# An antibody Fv against an anti-sigma regulatory factor

The target, an anti-sigma regulatory factor (Ser/Thr protein kinase) from Actinomadura, or possibly one domain of it: MYEIHNDERFPHYRKLLLALEQTRPDRAAVLTRHVLAELNLPYEVAQRAEQFAYELLLNAYQHTTGVDLASVGDGPLPRHVRLEVGTVDLPDRTYVRVAVYDQGDPRDFQWSSARRGLTFIRGYAPHYGCEAASPYGKVVWAQI

The starting antibody Fv: VH: EVQLQESGPSLVKPSQTLSLTCSVTGDSVTSNDWSWIRKFPGNKLEYMGYIDFDGNTEYHPSLKSRISITRDTSKNQYYLQLNSVTTEDTATYYCASFLGIVWGAGTTVTVSS VL: DIVLTQSPATLSVTPGDSVSLSCRASQSIRYFLHWYQQKSHESPRLLIKYEKTLLSGIPSRFSGSGSGTDFTLSINSVETEDFGMYFCQQDSSWPLTFGGGTKLEIK

Folding the sequences together gives this model.
């Protein structure tokens, strides 16, 4: 069982390191790598978190908003897709958390094996999930 | 510990249906992705398809018209059905879990008159 | 379909030699590349997932490298238990495909 101890009064439980909107998956991955470099993480952990950022954001754009990233080029991306990268203190240790918020209904989301990036996350992340979330509708996340 | 074991006929005649069973122990058949992979004479491997934890399936395009992968939660098994077999379906058939982390021992099926 | 081309088809080596096995993809598969070993009369065994991650219980003499289209499985100081077939496999796009294999055999 997990209990959030004083989470709203003790901001150290979850720390936000990066928040991005309207950002391409490859750019978001680079920025994720840069902010995580300040934490002296094991190389593999930082690399996986970078890959999680790419795959979760790609899924939100392609499957929730329906945008074709190849055809928009440098044009504006849909609003209401937000990437967050940070840390979460859990009882066993501190995890890197990568989360994408979008306007999708969490009840329609599946960790479908046809989506190869989601399959990668299931194969790698000790913790991952999808639930209802403000401000947009749902959050899809992975922790390592 | 997750273990997989294939069972079914070792000899099937052309035009018949090949039916194989994979028995799963140590995990629920609804808690993982489960696949069928075959190895032809000459060491060529083919990923035939899978059934995921939600029951959705994906099949190799060359097999799509004649393959079916199903599961039975009460028996904790999943199945391969391959219709209208020819001698080119002679192979060793393996069941495997997600990413091939666990494989069955394999069962050799010969298609011959 | 994504074609994976493995080379060489056969490697003959003496125990203690270090070897590299090549896998090339017909288009970029980024890091969606896995390596399997199959010894005689055994089922395949996953050695390396997603380009370079060793599975638990796999000896550290195995390593993976590469990205995109060119991938390498390296074995430092081959041991007698390492002889057998090695296959690469991609799961970047459906259908999932395997390479043709490299046979590692004693010289």
């Amino acid at each position: 069982m997990y209990e959030i101890h004083n989470d709203e009064r003790f901001p150290h439980y979850r720390k936000l390191l990066l928040a991005l909107e309207q950002t391409r998956p490859d750019r978001a991955a680079v920025l994720t790598r840069h902010v995580l470099a300040e934490l002296n993480l094991p190389y593999e952990v930082a690399q996986r978190a970078e890959q999680f950022a790419y795959e979760l954001l790609l899924n939100a754009y392609q499957h929730t908003t329906g945008v074709d990233l190849a055809s928009v080029g440098d044009g504006p991306l849909p609003r209401h897709v937000r990437l967050e990268v940070g840390t979460v203190d859990l009882p066993d240790r501190t995890y890197v958390r990568v989360a994408v918020y979008d306007q999708g209904d969490p009840r329609d989301f599946q960790w479908s094996s046809a989506r190869r990036g989601l399959t990668f996350i299931r194969g790698y992340a000790p913790h991952y999930g999808c639930e209802a979330a403000s401000p947009y509708g749902k959050v899809v996340w992975a922790q390592i | 510990e997750v273990q997989l074991q294939e069972s079914g006929p070792s000899l099937v005649k052309p035009s018949q249906t090949l039916s194989l069973t994979c028995s799963v122990t140590g995990d629920s058949v609804t808690s993982n992705d489960w696949s069928w992979i075959r190895k032809f004479p000459g060491n060529k491997l083919e990923y035939m398809g899978y059934i995921d934890f939600d029951g959705n399936t994906e099949y190799h395009p060359s097999l799509k018209s004649r393959i079916s992968i199903t599961r039975d939660t009460s028996k904790n098994q999943y199945y391969l059905q391959l219709n209208s077999v020819t001698t080119e379906d002679t192979a060793t058939y393996y069941c495997a879990s997600f990413l091939g982390i666990v494989w069955g021992a394999g069962t050799t099926v010969t298609v011959s008159s | 379909d994504i074609v994976l081309t493995q080379s060489p088809a056969t490697l003959s080596v003496t125990p203690g030699d270090s070897v590299s096995l090549s896998c090339r993809a017909s288009q970029s598969i980024r890091y969606f590349l896995h390596w399997y070993q199959q010894k005689s009369h055994e089922s395949p065994r996953l050695l390396i997932k997603y380009e370079k991650t060793l599975l638990s219980g796999i000896p550290s003499r195995f390593s993976g490298s590469g990205s995109g289209t060119d991938f390498t499985l390296s074995i430092n100081s081959v041991e007698t238990e390492d002889f057998g077939m090695y296959f690469c496999q991609q799961d970047s796009s459906w259908p999932l495909t395997f390479g043709g294999g490299t046979k590692l055999e004693i010289k």

Heavy-chain residues carry the prefix H:, light-chain residues L:, and target residues none. Numbering runs sequentially along each chain. All structures here are models, and every outcome is a prediction computed from them, not a measurement.

The site comprises two helical stretches, R48 to L58 and R116 to Y124, and a loop from Q110 to A114. The light chain lies against both helical stretches, while the heavy chain meets the loop and the surface around R122. Each trial modifies the baseline, the best design up to that point.

## The light chain against the helices

Trial 1 makes the change L:Y50→R, and predicted binding is far weaker. In the baseline, this CDR-L2 tyrosine rests against F120 and Y124. The variant cannot be placed reliably on the target, so its contacts are unknown. A flexible, charged arginine is probably a poor substitute for a flat ring on this aromatic patch.

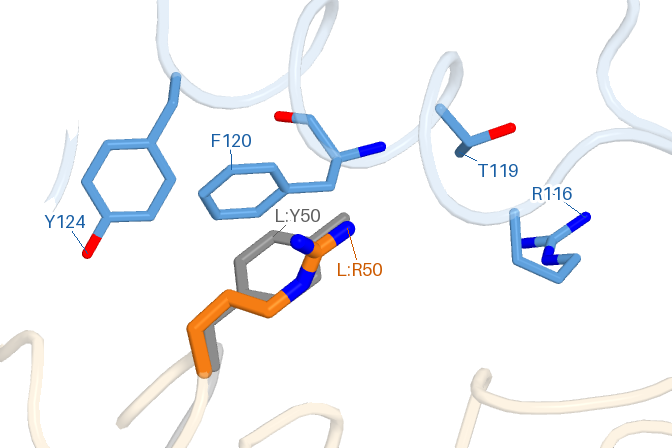
L:Y50→R, overlaid on the baseline pose near R116, T119, F120 and Y124, with the old side chain gray, the new one orange and target residues blue. In every panel, a dashed line is a polar contact in that particular model; only those that persist from model to model count as bonds in the text.

With L:F32→Q, trial 2 ranks far worse. The CDR-L1 phenylalanine lies against R116 and G117, and with glutamine the model settles on no dependable pose. Glycine has no side chain and leaves the helix backbone exposed, a surface that a broad ring likely covers better than a polar amide.

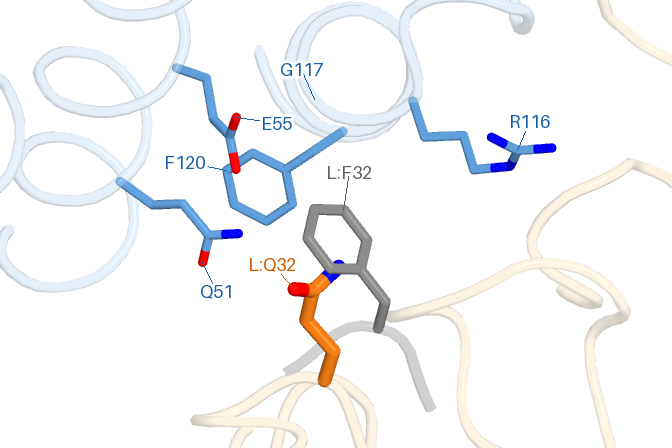
L:F32→Q beside Q51, E55, R116, G117 and F120.

Trial 3 combines H:D33→N, L:R30→S and L:Y31→R, and is much less likely to bind, by the model. Originally, H:D33 forms a salt bridge with R122 and a hydrogen bond to S113. L:R30 pairs with E55 and leans on Y54, while L:Y31 contacts Q51 and F120 and hydrogen-bonds to E55. The variant's placement is uncertain. Removing charge partners and a ring is plausibly costly, but no single change can be blamed.

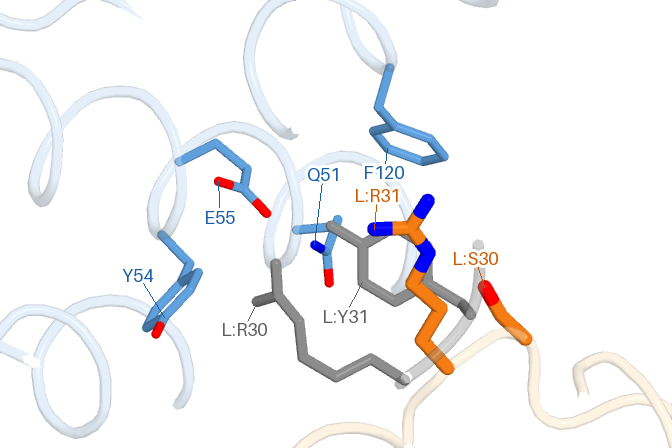
L:Y31→R and L:R30→S near Q51, Y54, E55 and F120.

In trial 4, L:K49→H, L:Y50→Q and L:K52→H together are predicted to weaken binding greatly. The framework residue L:K49 had joined L:Y50 against Y124, and L:K52 had donated a hydrogen bond to Q47. No trustworthy pose emerges. Losing the tyrosine ring may suffice, as trial 1 suggests, although the lysines could matter too.

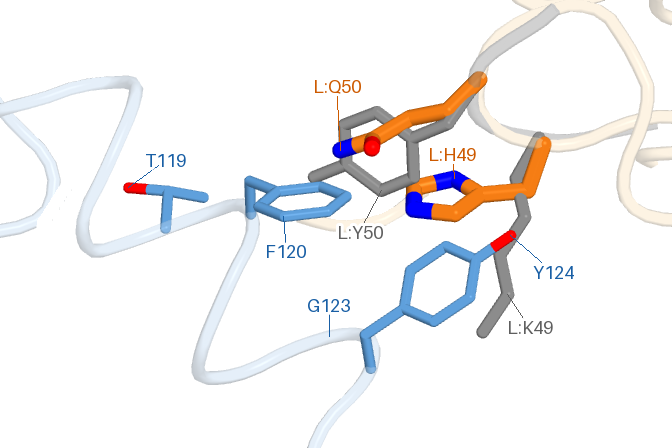
L:Y50→Q and L:K49→H, overlaid on the baseline pose by T119, F120, G123 and Y124.

## CDR-H2 and the light-chain loops

Trial 5 introduces H:D52→Q, H:F53→L and L:F32→E, and ranks far below the baseline. H:D52 only grazes S113, whereas H:F53 sits against W111 and R122. The model cannot dock the variant with confidence. Glutamate at L:32 might seem a natural partner for R116, but it removes the same ring as trial 2, which makes it a suspect.

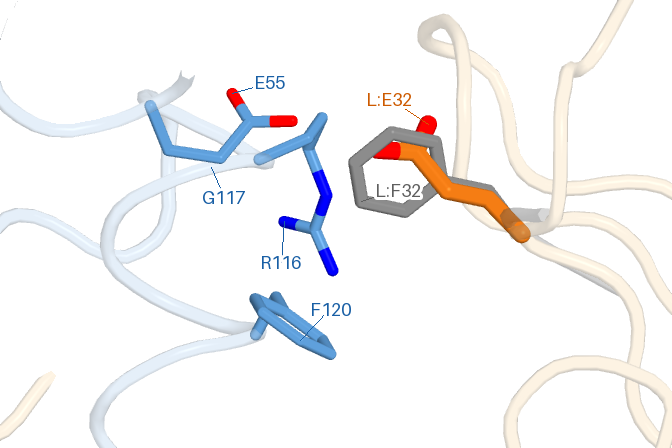
L:F32→E, overlaid on the baseline pose among E55, R116, G117 and F120.

For trial 6 the change is H:D54→N, and predicted binding is stronger. The aspartate has no lasting target contact, while the asparagine brushes Q110. Elsewhere, L:D91, already salt-bridged to R116, now also packs against it. A neutral amide may be easier to accommodate at this edge than a charge, though such light contact explains little. H:N54 enters the baseline.

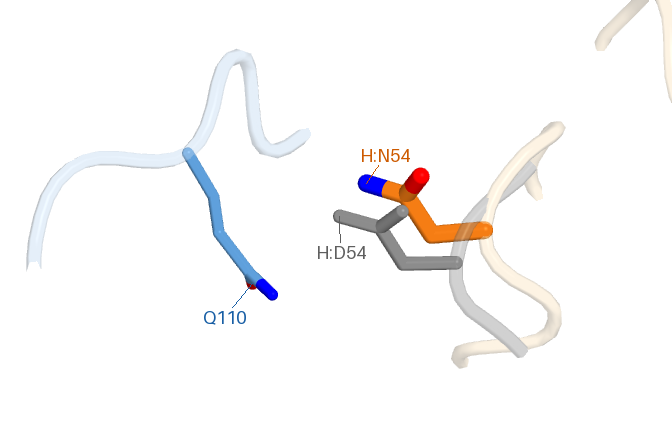
H:D54→N next to Q110.

L:W94→F, in trial 7, is predicted to bind far more weakly. Neither ring at this CDR-L3 position keeps a steady hold on the target, so the contacts do not account for the drop. The baseline retains tryptophan.

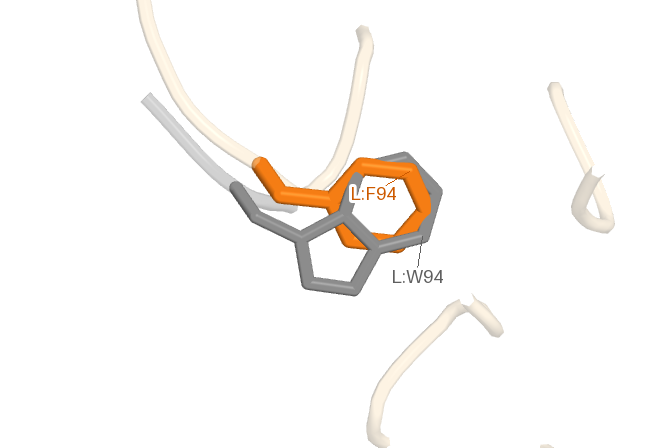
L:W94→F, with no target residue near enough to draw.

Trial 8 brings together H:F53→L, L:F32→H and L:K52→N, and ranks much worse. The original residues meet W111 and R122, R116 and G117, and Q47, respectively. The variant has no reliable pose. Histidine keeps a ring at L:32, but a smaller, more polar one, which may be inadequate. The accompanying changes leave that unproven.

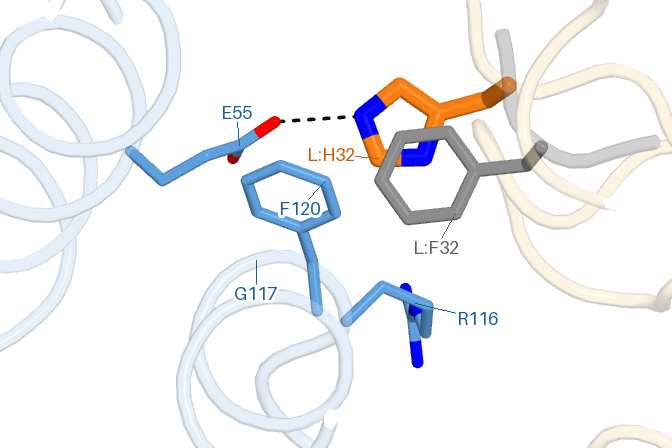
L:F32→H near E55, R116, G117 and F120.

## Around R48 and the target loop

Trial 9 applies H:Y50→V, L:T53→D and L:W94→F, and the design is predicted to bind more tightly. In the baseline, L:T53 hydrogen-bonds to E44, R48 and Y124. Aspartate gives up E44 but forms a salt bridge with R48, still bonding to and packing against Y124. L:F94 now rests on R116.

Meanwhile, the small H:V50 only skims S113, where tyrosine had packed and bonded to the backbone of S113 and A114. H:E58 gains contact with A114, while hydrogen bonds from H:D33 to S113 and from the L:Y50 backbone to R48 disappear. The new salt bridge is an appealing explanation, but its share is not isolated. All three changes carry forward, including the one that fared badly alone in trial 7, so the effect of L:F94 appears to depend on its surroundings.

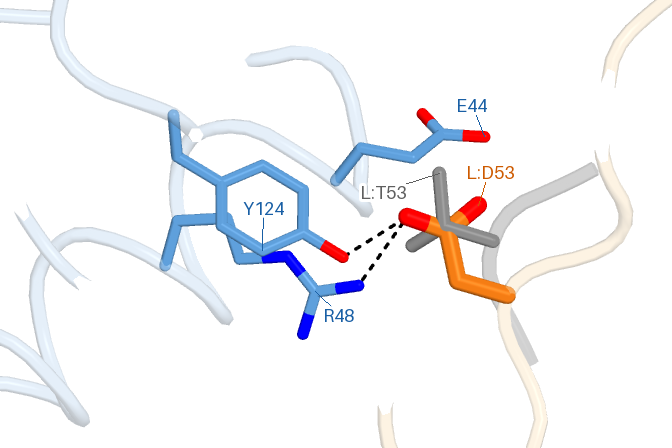
L:T53→D with E44, R48 and Y124.

Trial 10 tests L:E51→A, which leaves predicted binding essentially unchanged. Neither side chain engages the target steadily, consistent with a position that contributes little directly. The baseline keeps glutamate.

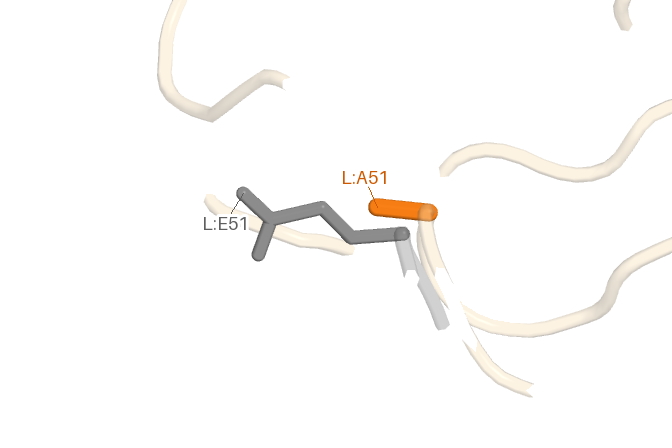
L:E51→A, with no target residue within drawing range.

In trial 11, H:F53→Y ranks worse. Tyrosine preserves the packing on W111 and R122 and adds a hydrogen bond to the W111 backbone. However, H:D52 loses its packing against S113, and L:F32 its contact with G117. Satisfying the hydroxyl may shift the Fv enough to cost more than the bond returns.

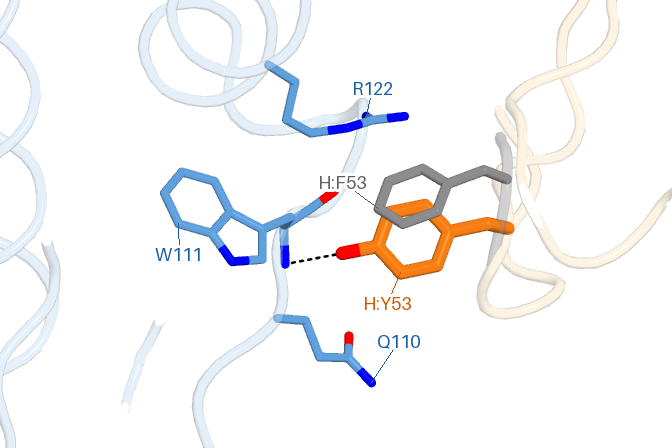
H:F53→Y near Q110, W111 and R122.

Pairing H:F53→Y with L:F32→H in trial 12 makes predicted binding far weaker. In the baseline, H:F53 meets W111 and R122, and L:F32 covers E55, R116 and G117. The variant yields no credible pose. Since H:Y53 alone still docks, the further damage points to histidine at L:32.

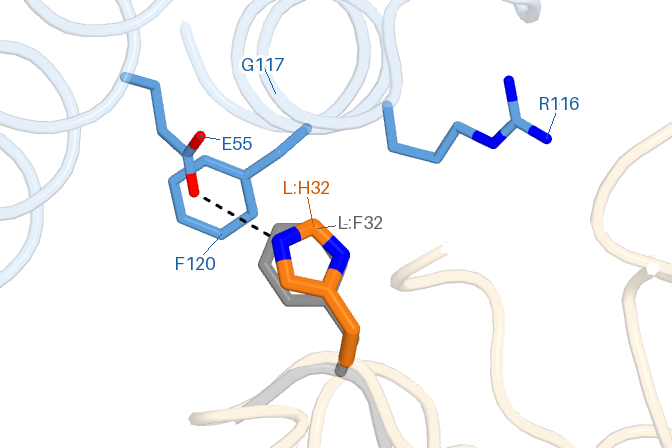
L:F32→H alongside E55, R116, G117 and F120.

Trial 13, L:D53→V, is far less likely to bind, by the model. Valine can supply neither the salt bridge to R48 nor the hydrogen bond to Y124, and the pose becomes uncertain. Threonine, similar in shape to valine, supported a pose in earlier designs, which suggests that this position needs a side-chain oxygen.

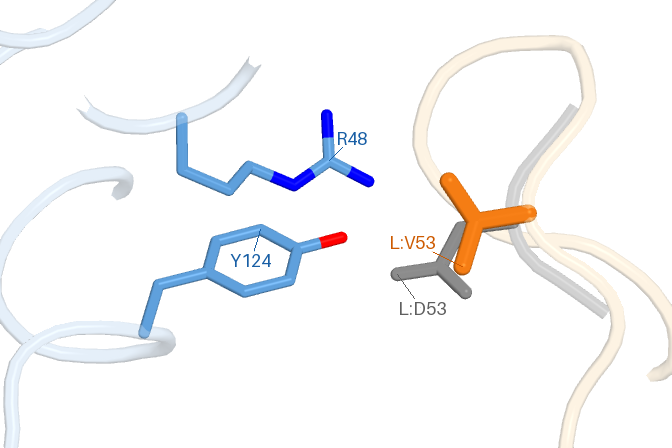
L:D53→V, overlaid on the baseline pose near R48 and Y124.

## Beside R122 and R116

Trial 14 joins H:F53→L with L:E51→A and ranks better. Leucine keeps the contact with R122 but lets go of W111, and neighboring H:N54 now packs against Q110. L:A51 remains out of steady contact. Because alanine alone made little difference in trial 10, leucine is the likelier contributor, perhaps because its smaller size lets CDR-H2 settle against the target loop. This also strengthens the suspicion that trials 5 and 8 suffered from their other changes. Both changes pass into the baseline.

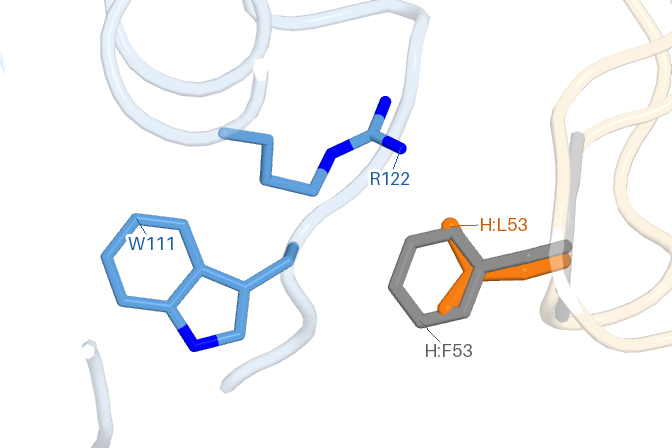
H:F53→L beside W111 and R122.

In trial 15, L:S92→L is predicted to strengthen binding. Serine and leucine alike make only glancing contact with R116, so the contacts offer no clear reason for the gain. The leucine is kept.

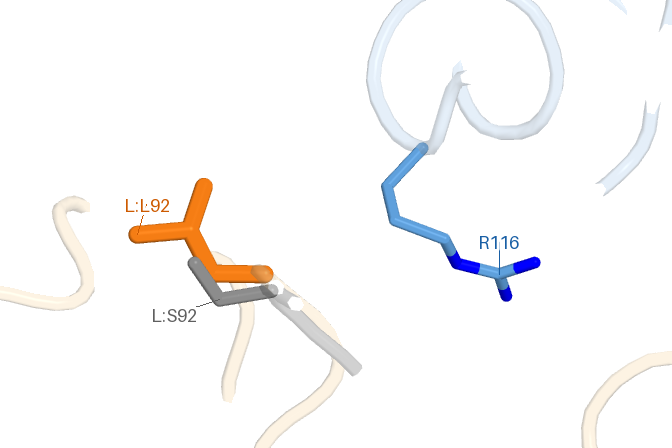
L:S92→L next to R116.

## What the target asks of a binder

The best design overall comes from trial 15: VH: EVQLQESGPSLVKPSQTLSLTCSVTGDSVTSNDWSWIRKFPGNKLEYMGVIDLNGNTEYHPSLKSRISITRDTSKNQYYLQLNSVTTEDTATYYCASFLGIVWGAGTTVTVSS VL: DIVLTQSPATLSVTPGDSVSLSCRASQSIRYFLHWYQQKSHESPRLLIKYAKDLLSGIPSRFSGSGSGTDFTLSINSVETEDFGMYFCQQDLSFPLTFGGGTKLEIK

It carries H:Y50→V, H:F53→L, H:D54→N, L:E51→A, L:T53→D, L:S92→L and L:W94→F. It ranks far above the start, and its interface is modeled with confidence.

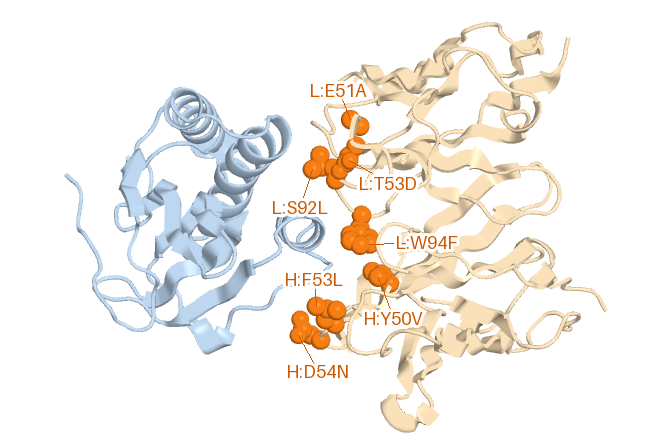
The whole final complex, with the target pale blue, the binder pale orange and side chains that differ from the start as orange spheres.

The predictions favor aromatic rings against the helices: phenylalanine at L:32 over R116 and G117, and tyrosine at L:50 against F120 and Y124. L:Y31 and H:F98 extend this packing, although neither is tested alone.

Complementary charges surround the rings. L:D53 pairs with R48, L:D91 with R116, H:D33 with R122 and L:R30 with E55. Of these, only L:53 is changed in isolation, and there the model prefers aspartate to valine by a wide margin.

Along the target loop, the predictions favor a compact leucine at H:53 and a neutral asparagine at H:54, with H:D52 and H:N56 hydrogen-bonding to S113 and Q110. Leucine at L:92 is preferred for unclear reasons, and L:51 accepts glutamate or alanine.

They disfavor polar or charged replacements for the rings at L:32 and L:50, a nonpolar valine facing R48, and tyrosine at H:53 despite its added hydrogen bond. Phenylalanine at L:94 is supported only in combination with H:V50 and L:D53.